# Sequence changes in a minibinder against a DUF306 domain protein

The binder covers a face of β-strands and an adjoining loop on a DUF306 domain-containing protein from Alphaproteobacteria. Exposed isoleucines sit among lysines and arginines on this surface, and the 69-residue minibinder lays its second and third helices across it. Every structure and binding effect here is computed rather than measured.

Target: MKRFYILLIYILFIKNNPANAIDPLTWESKGNIIREEVIDFPSGKKFISLKHEGGFETSMARYGSYFCSGNIFYNQKGNLEKMIYACEFIDQKGDKFFAIGSRNKGSDTDRSIGRMTIIEGQKFWKNYEGKICIYGLEYVNKTVFIKAKCN

Starting binder: MKKIKEIIEKYRKGEIDDFELVVEALQEVNDQDKNFSEEIFDEILDEFDYYYEQGDIQKFIDYLEENFL

Backbone model:
Amino acid sequence: MKRFYILLIYILFIKNNPANAIDPLTWESKGNIIREEVIDFPSGKKFISLKHEGGFETSMARYGSYFCSGNIFYNQKGNLEKMIYACEFIDQKGDKFFAIGSRNKGSDTDRSIGRMTIIEGQKFWKNYEGKICIYGLEYVNKTVFIKAKCN
Amino acid sequence: MKKIKEIIEKYRKGEIDDFELVVEALQEVNDQDKNFSEEIFDEILDEFDYYYEQGDIQKFIDYLEENFL
């Protein structure tokens, strides 16, 4: 008599890998320019150093304060030739995320539109590292309003 | 990209302005295209700038419909 042993492999089913199921991030911010330094070149070129800060709210039931610092270079025709900035966001739980954005061309018309990447996130925000955010911003006097969506 | 058509309809109804049109279009392209790049971002903005400065936003809308619908 040959007995066939059926080896029962007890597989622990790890249900679903949720690491890729991240909810879309949107945010809105309202802030103020707190520092502006300008260098005007004789040719008509301009360099601007800008800092602004304020409050932000997100689609993740997270909100808090933000701070941005950046530099903008305009050529003699008034077109954006280079822009780089970084932002720090601190939510109500003390968790932070950081974004960097840049532009290597633009016009006076489109300078309020941008693209930034979340490069570092703490705790909850770690899941959003590498997300690309498209934003529009508007100034009313020295108050800045930003709306963004990240994917 | 189904939502490009919806964004254009919002603009035609006056629910969003010229700048909101281009921001929402960029956001939709970023959502739908895994290969969204700074080059694509700049291309869309160059088209917007050109037609906006000409006073002819309908031609920017035509560009969106031809390339991202």

Residues numbered above 100 are the target's, and all lower numbers are the binder's. Each mutant is compared with the parent, the best design up to that point.

1. F19Y/E38L/F41Y alters residues in both helices. F19 rests on T109, E38 hydrogen-bonds to N104, and F41 lies against R103, I113, G114, R115 and I134. The mutant comes out far behind in the prediction. The binder docks differently, with Y19 at N151 and both L38 and Y41 near G136 and K147, so no single change can be blamed.

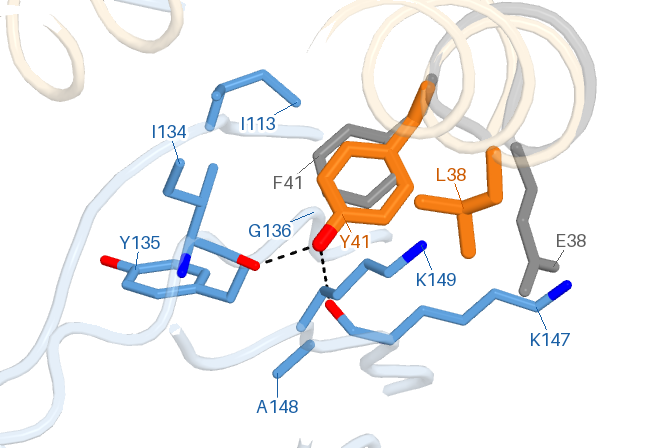
F41Y and E38L near target I134, G136 and K147, with the old binder laid onto the new pose, old side chains gray, new ones orange and target residues blue. Only one of the repeated predictions is pictured each time, with dashes for its possible hydrogen bonds; the text follows the consensus of the predictions, so the two can differ.

2. In Q27W/L45Q/E53K, Q27 of helix 2 starts against I134 and K149, hydrogen-bonded to the I134 backbone. In helix 3, L45 contacts D110 and I113, and E53 bonds to T109. The predicted effect is positive, and this mutant becomes the parent. W27 keeps the backbone bond and also covers K147 and A148, while Q45 meets K105 and I113. The pose shifts, bringing D17, D18 and F19 to R111. The broad indole is a plausible contributor, though this mutant cannot separate the changes.

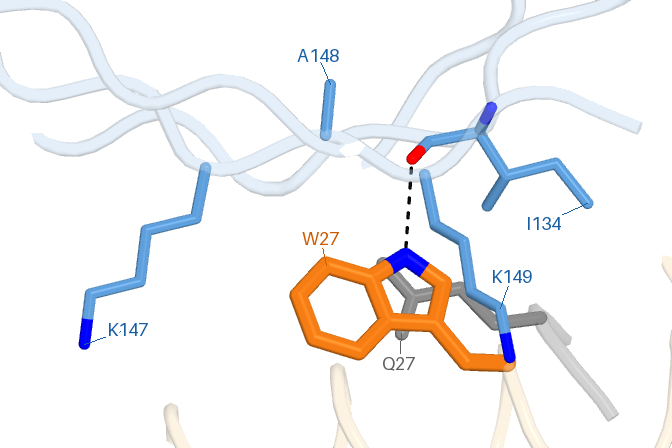
Q27W beside target I134, K147, A148 and K149.

3. K53M replaces a lysine that only grazes S107. The modelled interaction gets weaker. Methionine merely brushes S107 and T109, so the contacts offer little explanation.

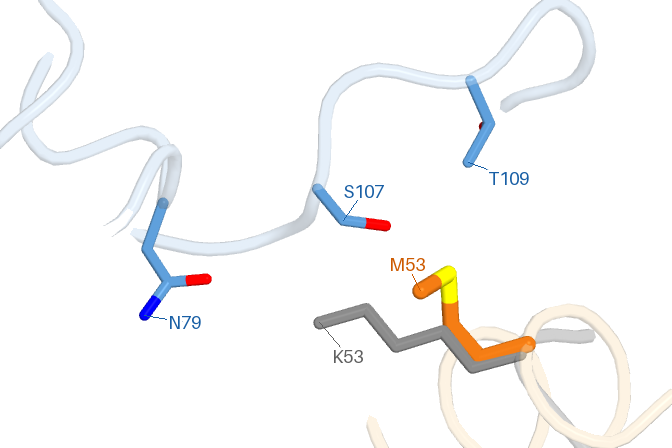
K53M near target S107 and T109.

4. D17E lengthens a loop aspartate that forms a salt bridge with R111. This is a poorer predicted binder. E17 finds no steady partner, and F48 leaves S112 and I113. The charge is the same, so the bridge probably depends on where the shorter side chain holds its carboxylate.

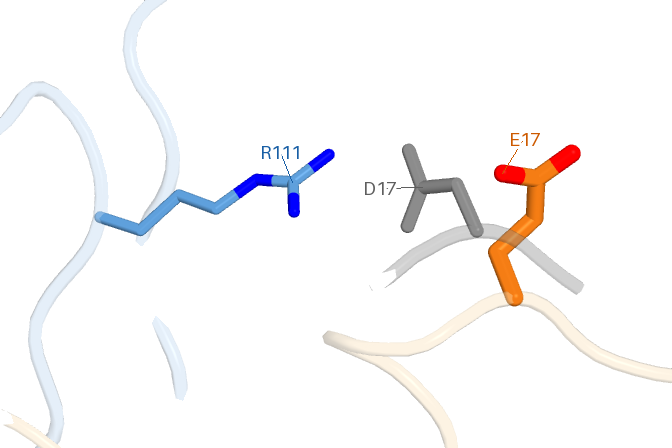
D17E and target R111.

5. D31W/D42H/D49E exchanges three aspartates. D31 pairs with K149 and hydrogen-bonds to N151, while D42 and D49 skim the loop around K105. The calculation strongly disfavors the mutant. W31 lies on I132, I134 and N151, E49 bonds to the S107 backbone, and H42 stays marginal. Losing the K149 salt bridge may outweigh the new packing, but the changes are not separated.

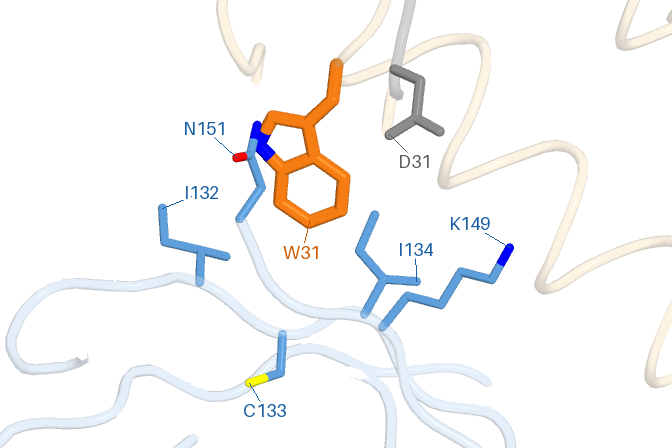
D31W among target I132, I134, K149 and N151.

6. E20D/D31A/F41L involves the salt bridges from E20 to K147 and D31 to K149, plus the ring of F41 on I113, G114 and R115. It falls behind in the prediction. D20 keeps its bridge, A31 has no stable contact, and L41 moves to R115 and I134. Either the lost charge pair or the lost ring could be responsible.

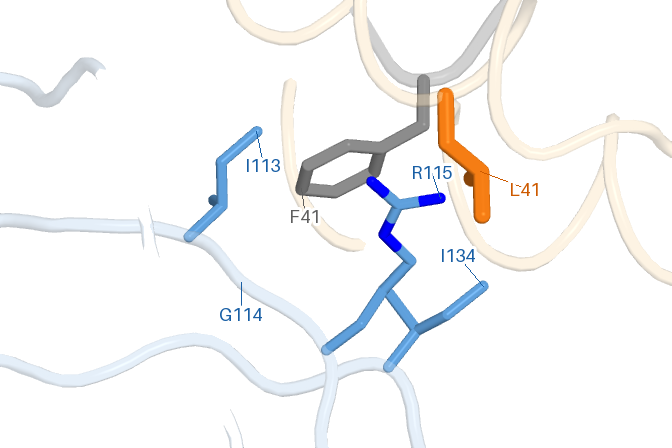
F41L beside target I113, G114, R115 and I134.

7. V23W enlarges a helix 2 valine that is in faint contact with I113 and G136. The predicted effect is strongly negative. W23 spreads over I113, I134 to G136 and K147 to K149, but D31 loses both K149 and N151, and L26 leaves I134. The ring seems to win its contacts at its neighbors' expense.

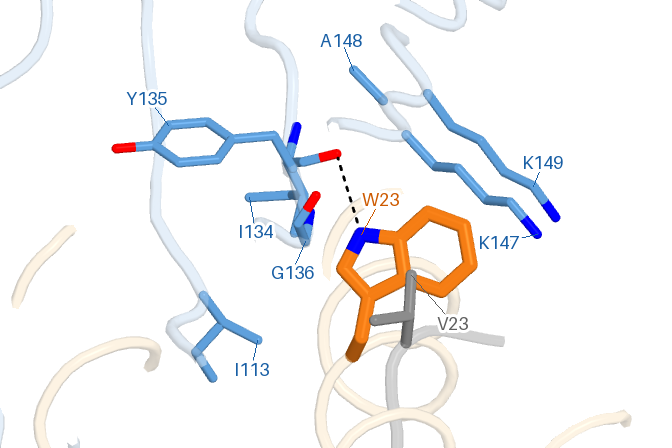
V23W against target I113, I134 to G136 and K147 to K149.

8. W27D puts a carboxylate where the indole bonds to the I134 backbone and covers I134, K147, A148 and K149. The result is a much poorer predicted binder. The model cannot place it reliably, so there are no contacts to read. Aspartate offers neither a broad surface nor a side-chain hydrogen-bond donor, which likely matters more than the attraction of nearby lysines.

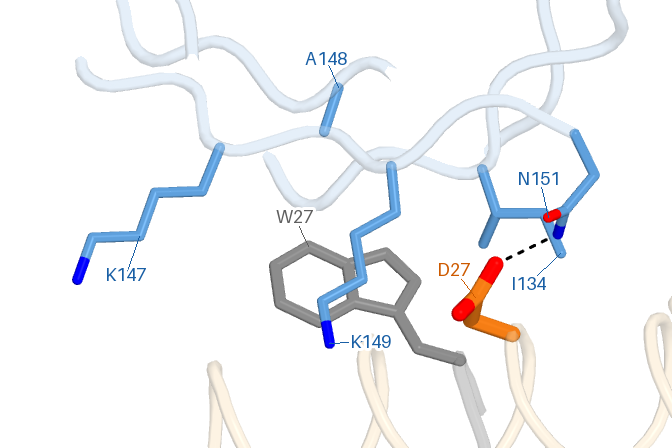
W27D with target I134, K147, A148 and K149.

9. W27Q returns that same tryptophan, lying between I134 and the K147 to K149 strand, to the starting residue. The modelled interaction gets much weaker. Q27 still bonds to the I134 backbone and touches I134 and K149, but misses K147 and A148. This reversion isolates position 27 and suggests that the wider packing of the indole is what counts.

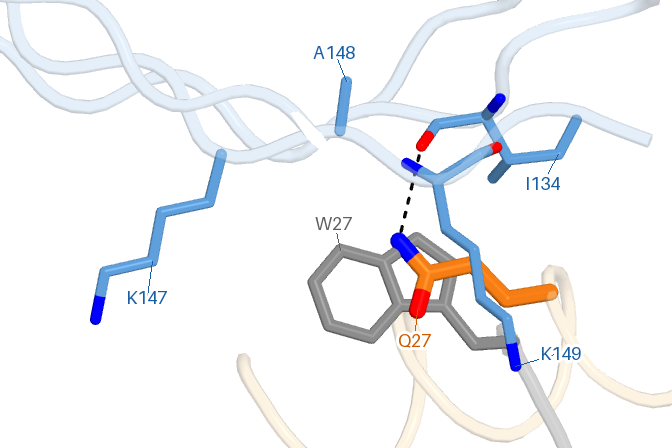
W27Q beside target I134, K147, A148 and K149.

10. V23Y tries another aromatic in place of the valine that skims I113 and G136. It is heavily disfavored by the calculation. Y23 meets Y135 and G136 and bonds to the K147 backbone, but the pose shifts, breaking the bridge from E20 to K147 and taking F19 off L137. As with tryptophan, the bulk appears to disturb the surrounding fit.

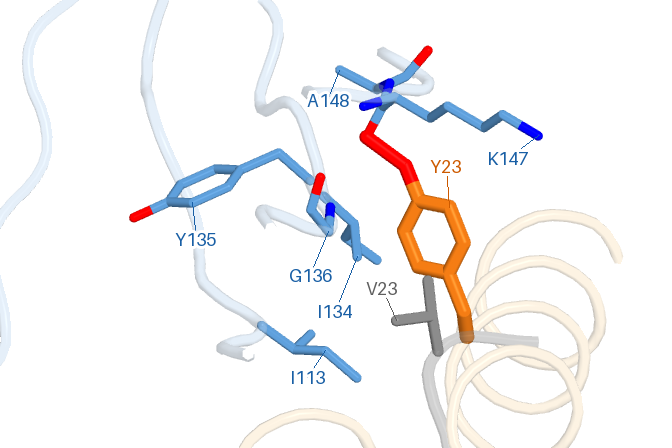
V23Y near target Y135, G136 and K147.

11. F19Y, now alone, adds a hydroxyl to the helix 2 ring that sits against R111, S112, G136 and L137. The prediction puts it far behind. Y19 contacts only R111 and I113, and the salt bridges of D18 and E20 are lost. The site may have no room or partner for the hydroxyl.

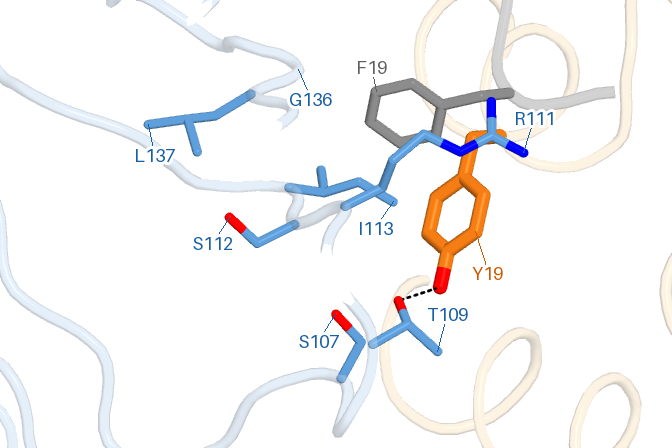
F19Y among target R111, S112, I113, G136 and L137.

12. F19M/V23T/Y52W alters that ring, the lightly engaged V23, and Y52, which leans on R111 from helix 3. The predicted effect is negative. In a shifted pose, M19 moves toward F145 and K147, T23 meets I134 and Y135, and W52 occupies R111, S112, I113 and G136. D17 switches to K147 and D18 also loses R111, a rearrangement that may explain the decline.

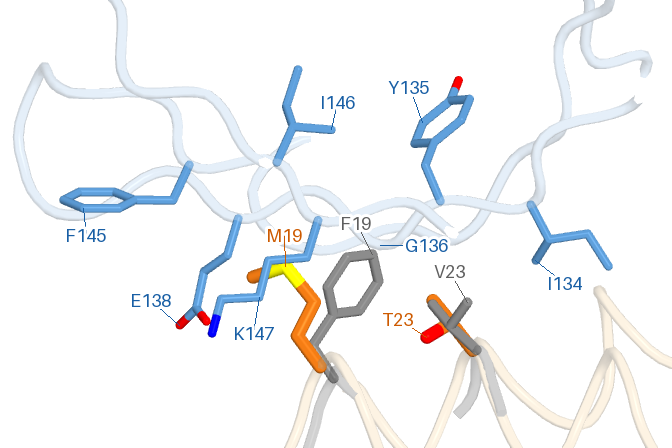
F19M and V23T near target I134, Y135, F145 and K147, with the old binder laid onto the new pose.

13. D46E extends a helix 3 aspartate that forms a salt bridge with K105. The mutant is favored by the calculation and becomes the parent. E46 keeps the bridge and also lies along the lysine, while E38 gains a bond to S102 and F41 reaches I134. The extra methylene probably lets this residue combine charge pairing with packing.

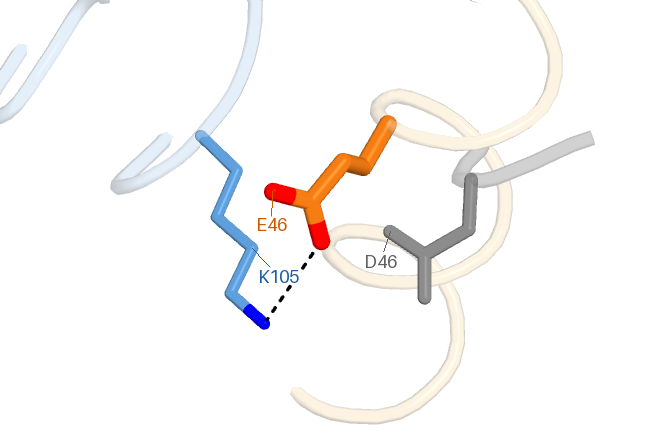
D46E and target K105.

14. F36L trims a phenylalanine that contacts I134 from the loop between the two helices. It is a better predicted binder and takes over as the parent. L36 gives up I134, and its backbone hydrogen-bonds to R115. The smaller side chain may let the loop settle differently, although the contacts do not show how.

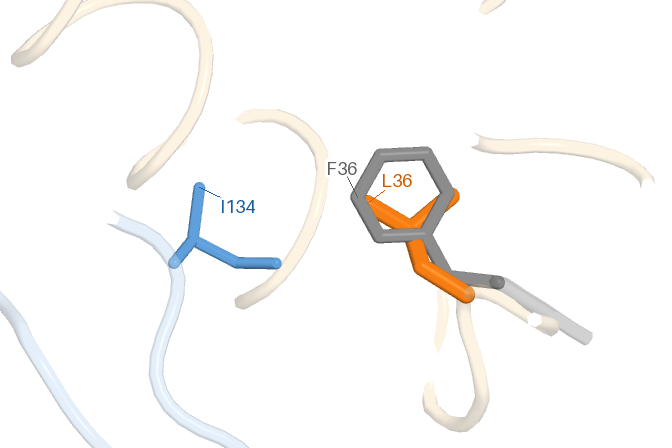
F36L near target I134.

15. E38Y/F41Y/K53G changes E38 and K53, which hydrogen-bond to S102 and S107, and F41, which covers I113, G114, R115 and I134. The modelled interaction weakens sharply. Y38 leans on R115, Y41 bonds to the backbone of G114 and R115 but leaves both isoleucines, and G53 has no lasting contact. Lost hydrophobic packing, lost serine bonds or a glycine loosening the helix could each contribute.

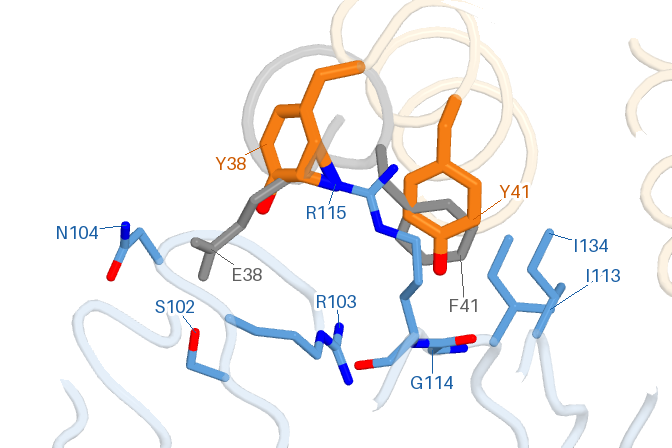
F41Y and E38Y near target S102, I113, G114, R115 and I134.

16. L36A/F41V/D42E shrinks L36, whose backbone bonds to R115, and F41, on I113 and I134. It also lengthens D42, which bonds to N104 and touches K105. This is a far poorer predicted binder. A36 and E42 make only glancing contacts, and V41 retains just G114 and R115. All three positions lose something, so the cost may be shared.

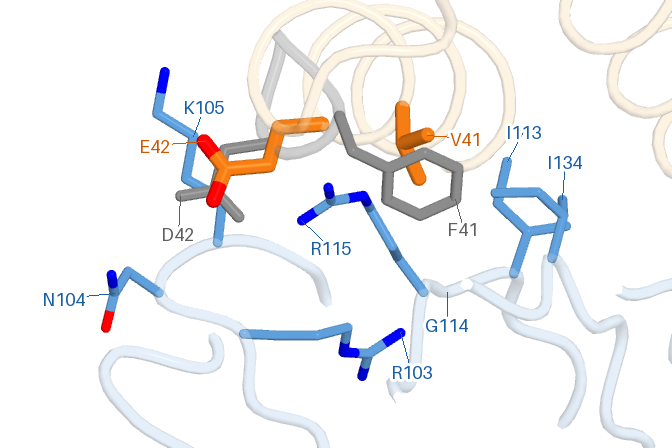
F41V and D42E near target N104, K105, I113, G114 and R115.

17. W27Q is repeated in the current parent, where the indole still covers I134, K147, A148 and K149. Again the predicted effect is large and negative. Glutamine keeps the backbone bond but not K147 or A148, and E20 loses its salt bridge. The changes at 36 and 46 apparently cannot make up for the ring.

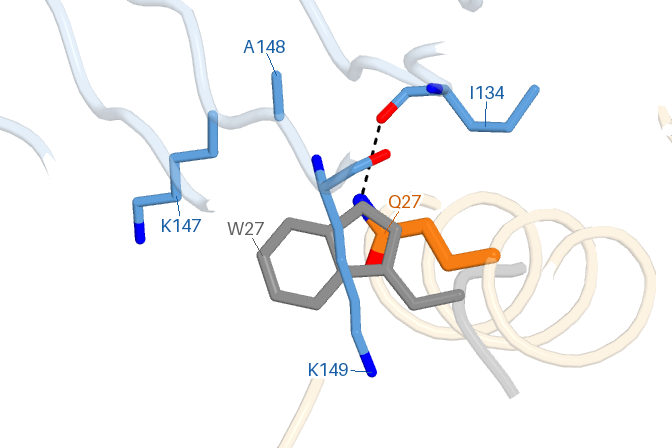
W27Q with target I134, K147, A148 and K149.

18. E20D/L36E/Q45Y alters E20, paired with K147, L36, bonded through its backbone to R115, and Q45, which rests on R103 and I113. The mutant lands far behind in the prediction. D20 keeps the bridge and Y45 bonds to R103, but E36 has no steady contact, E38 loses S102, and Y52 leaves T109 and D110. Helix 3 seems less well seated, though the responsible change is unclear.

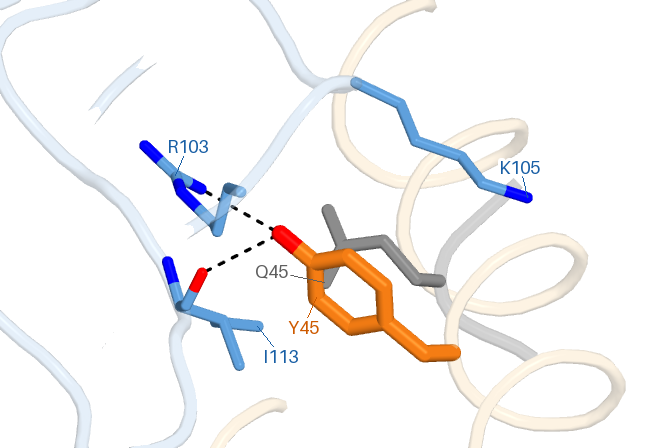
Q45Y near target R103, K105 and I113, with the old binder laid onto the new pose.

The best design is mutant 14, carrying Q27W/F36L/L45Q/D46E/E53K. It is a far better predicted binder than the start, and its interface is modelled with confidence.

Final binder: MKKIKEIIEKYRKGEIDDFELVVEALWEVNDQDKNLSEEIFDEIQEEFDYYYKQGDIQKFIDYLEENFL

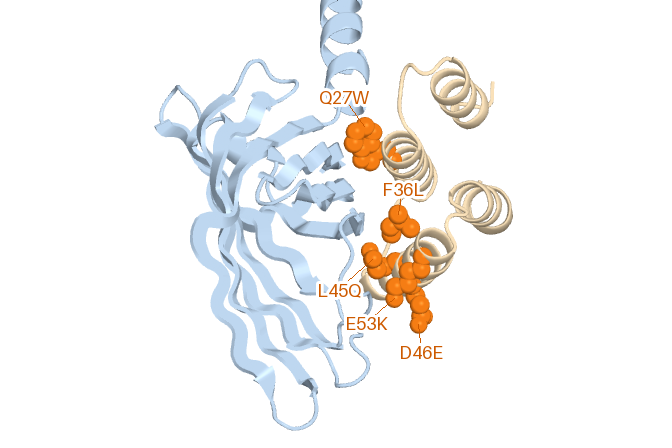
The final complex, with the target pale blue, the binder pale orange and side chains that differ from the start as orange spheres.

The predictions favor a hydrophobic center on this target. Tryptophan at 27 has the best support, spanning I134 and K147 to K149 while bonding to the backbone. Phenylalanine is preferred to tyrosine at 19, and L26, F41 and F48 cover I113, although F41 was only ever changed alongside other residues. Leucine is favored over phenylalanine at loop position 36.

Around that center, the calculations favor acids of the appropriate length facing the target's basic residues: aspartate at 17 for R111 and glutamate at 46 for K105. D18, E20 and D31 complete the rim against R111, K147 and K149, and lysine is preferred to methionine at 53, near S107. What the predictions disfavor is a large aromatic at 23, aspartate or glutamine at 27, and added bulk that gains local contacts while displacing the salt bridges around it.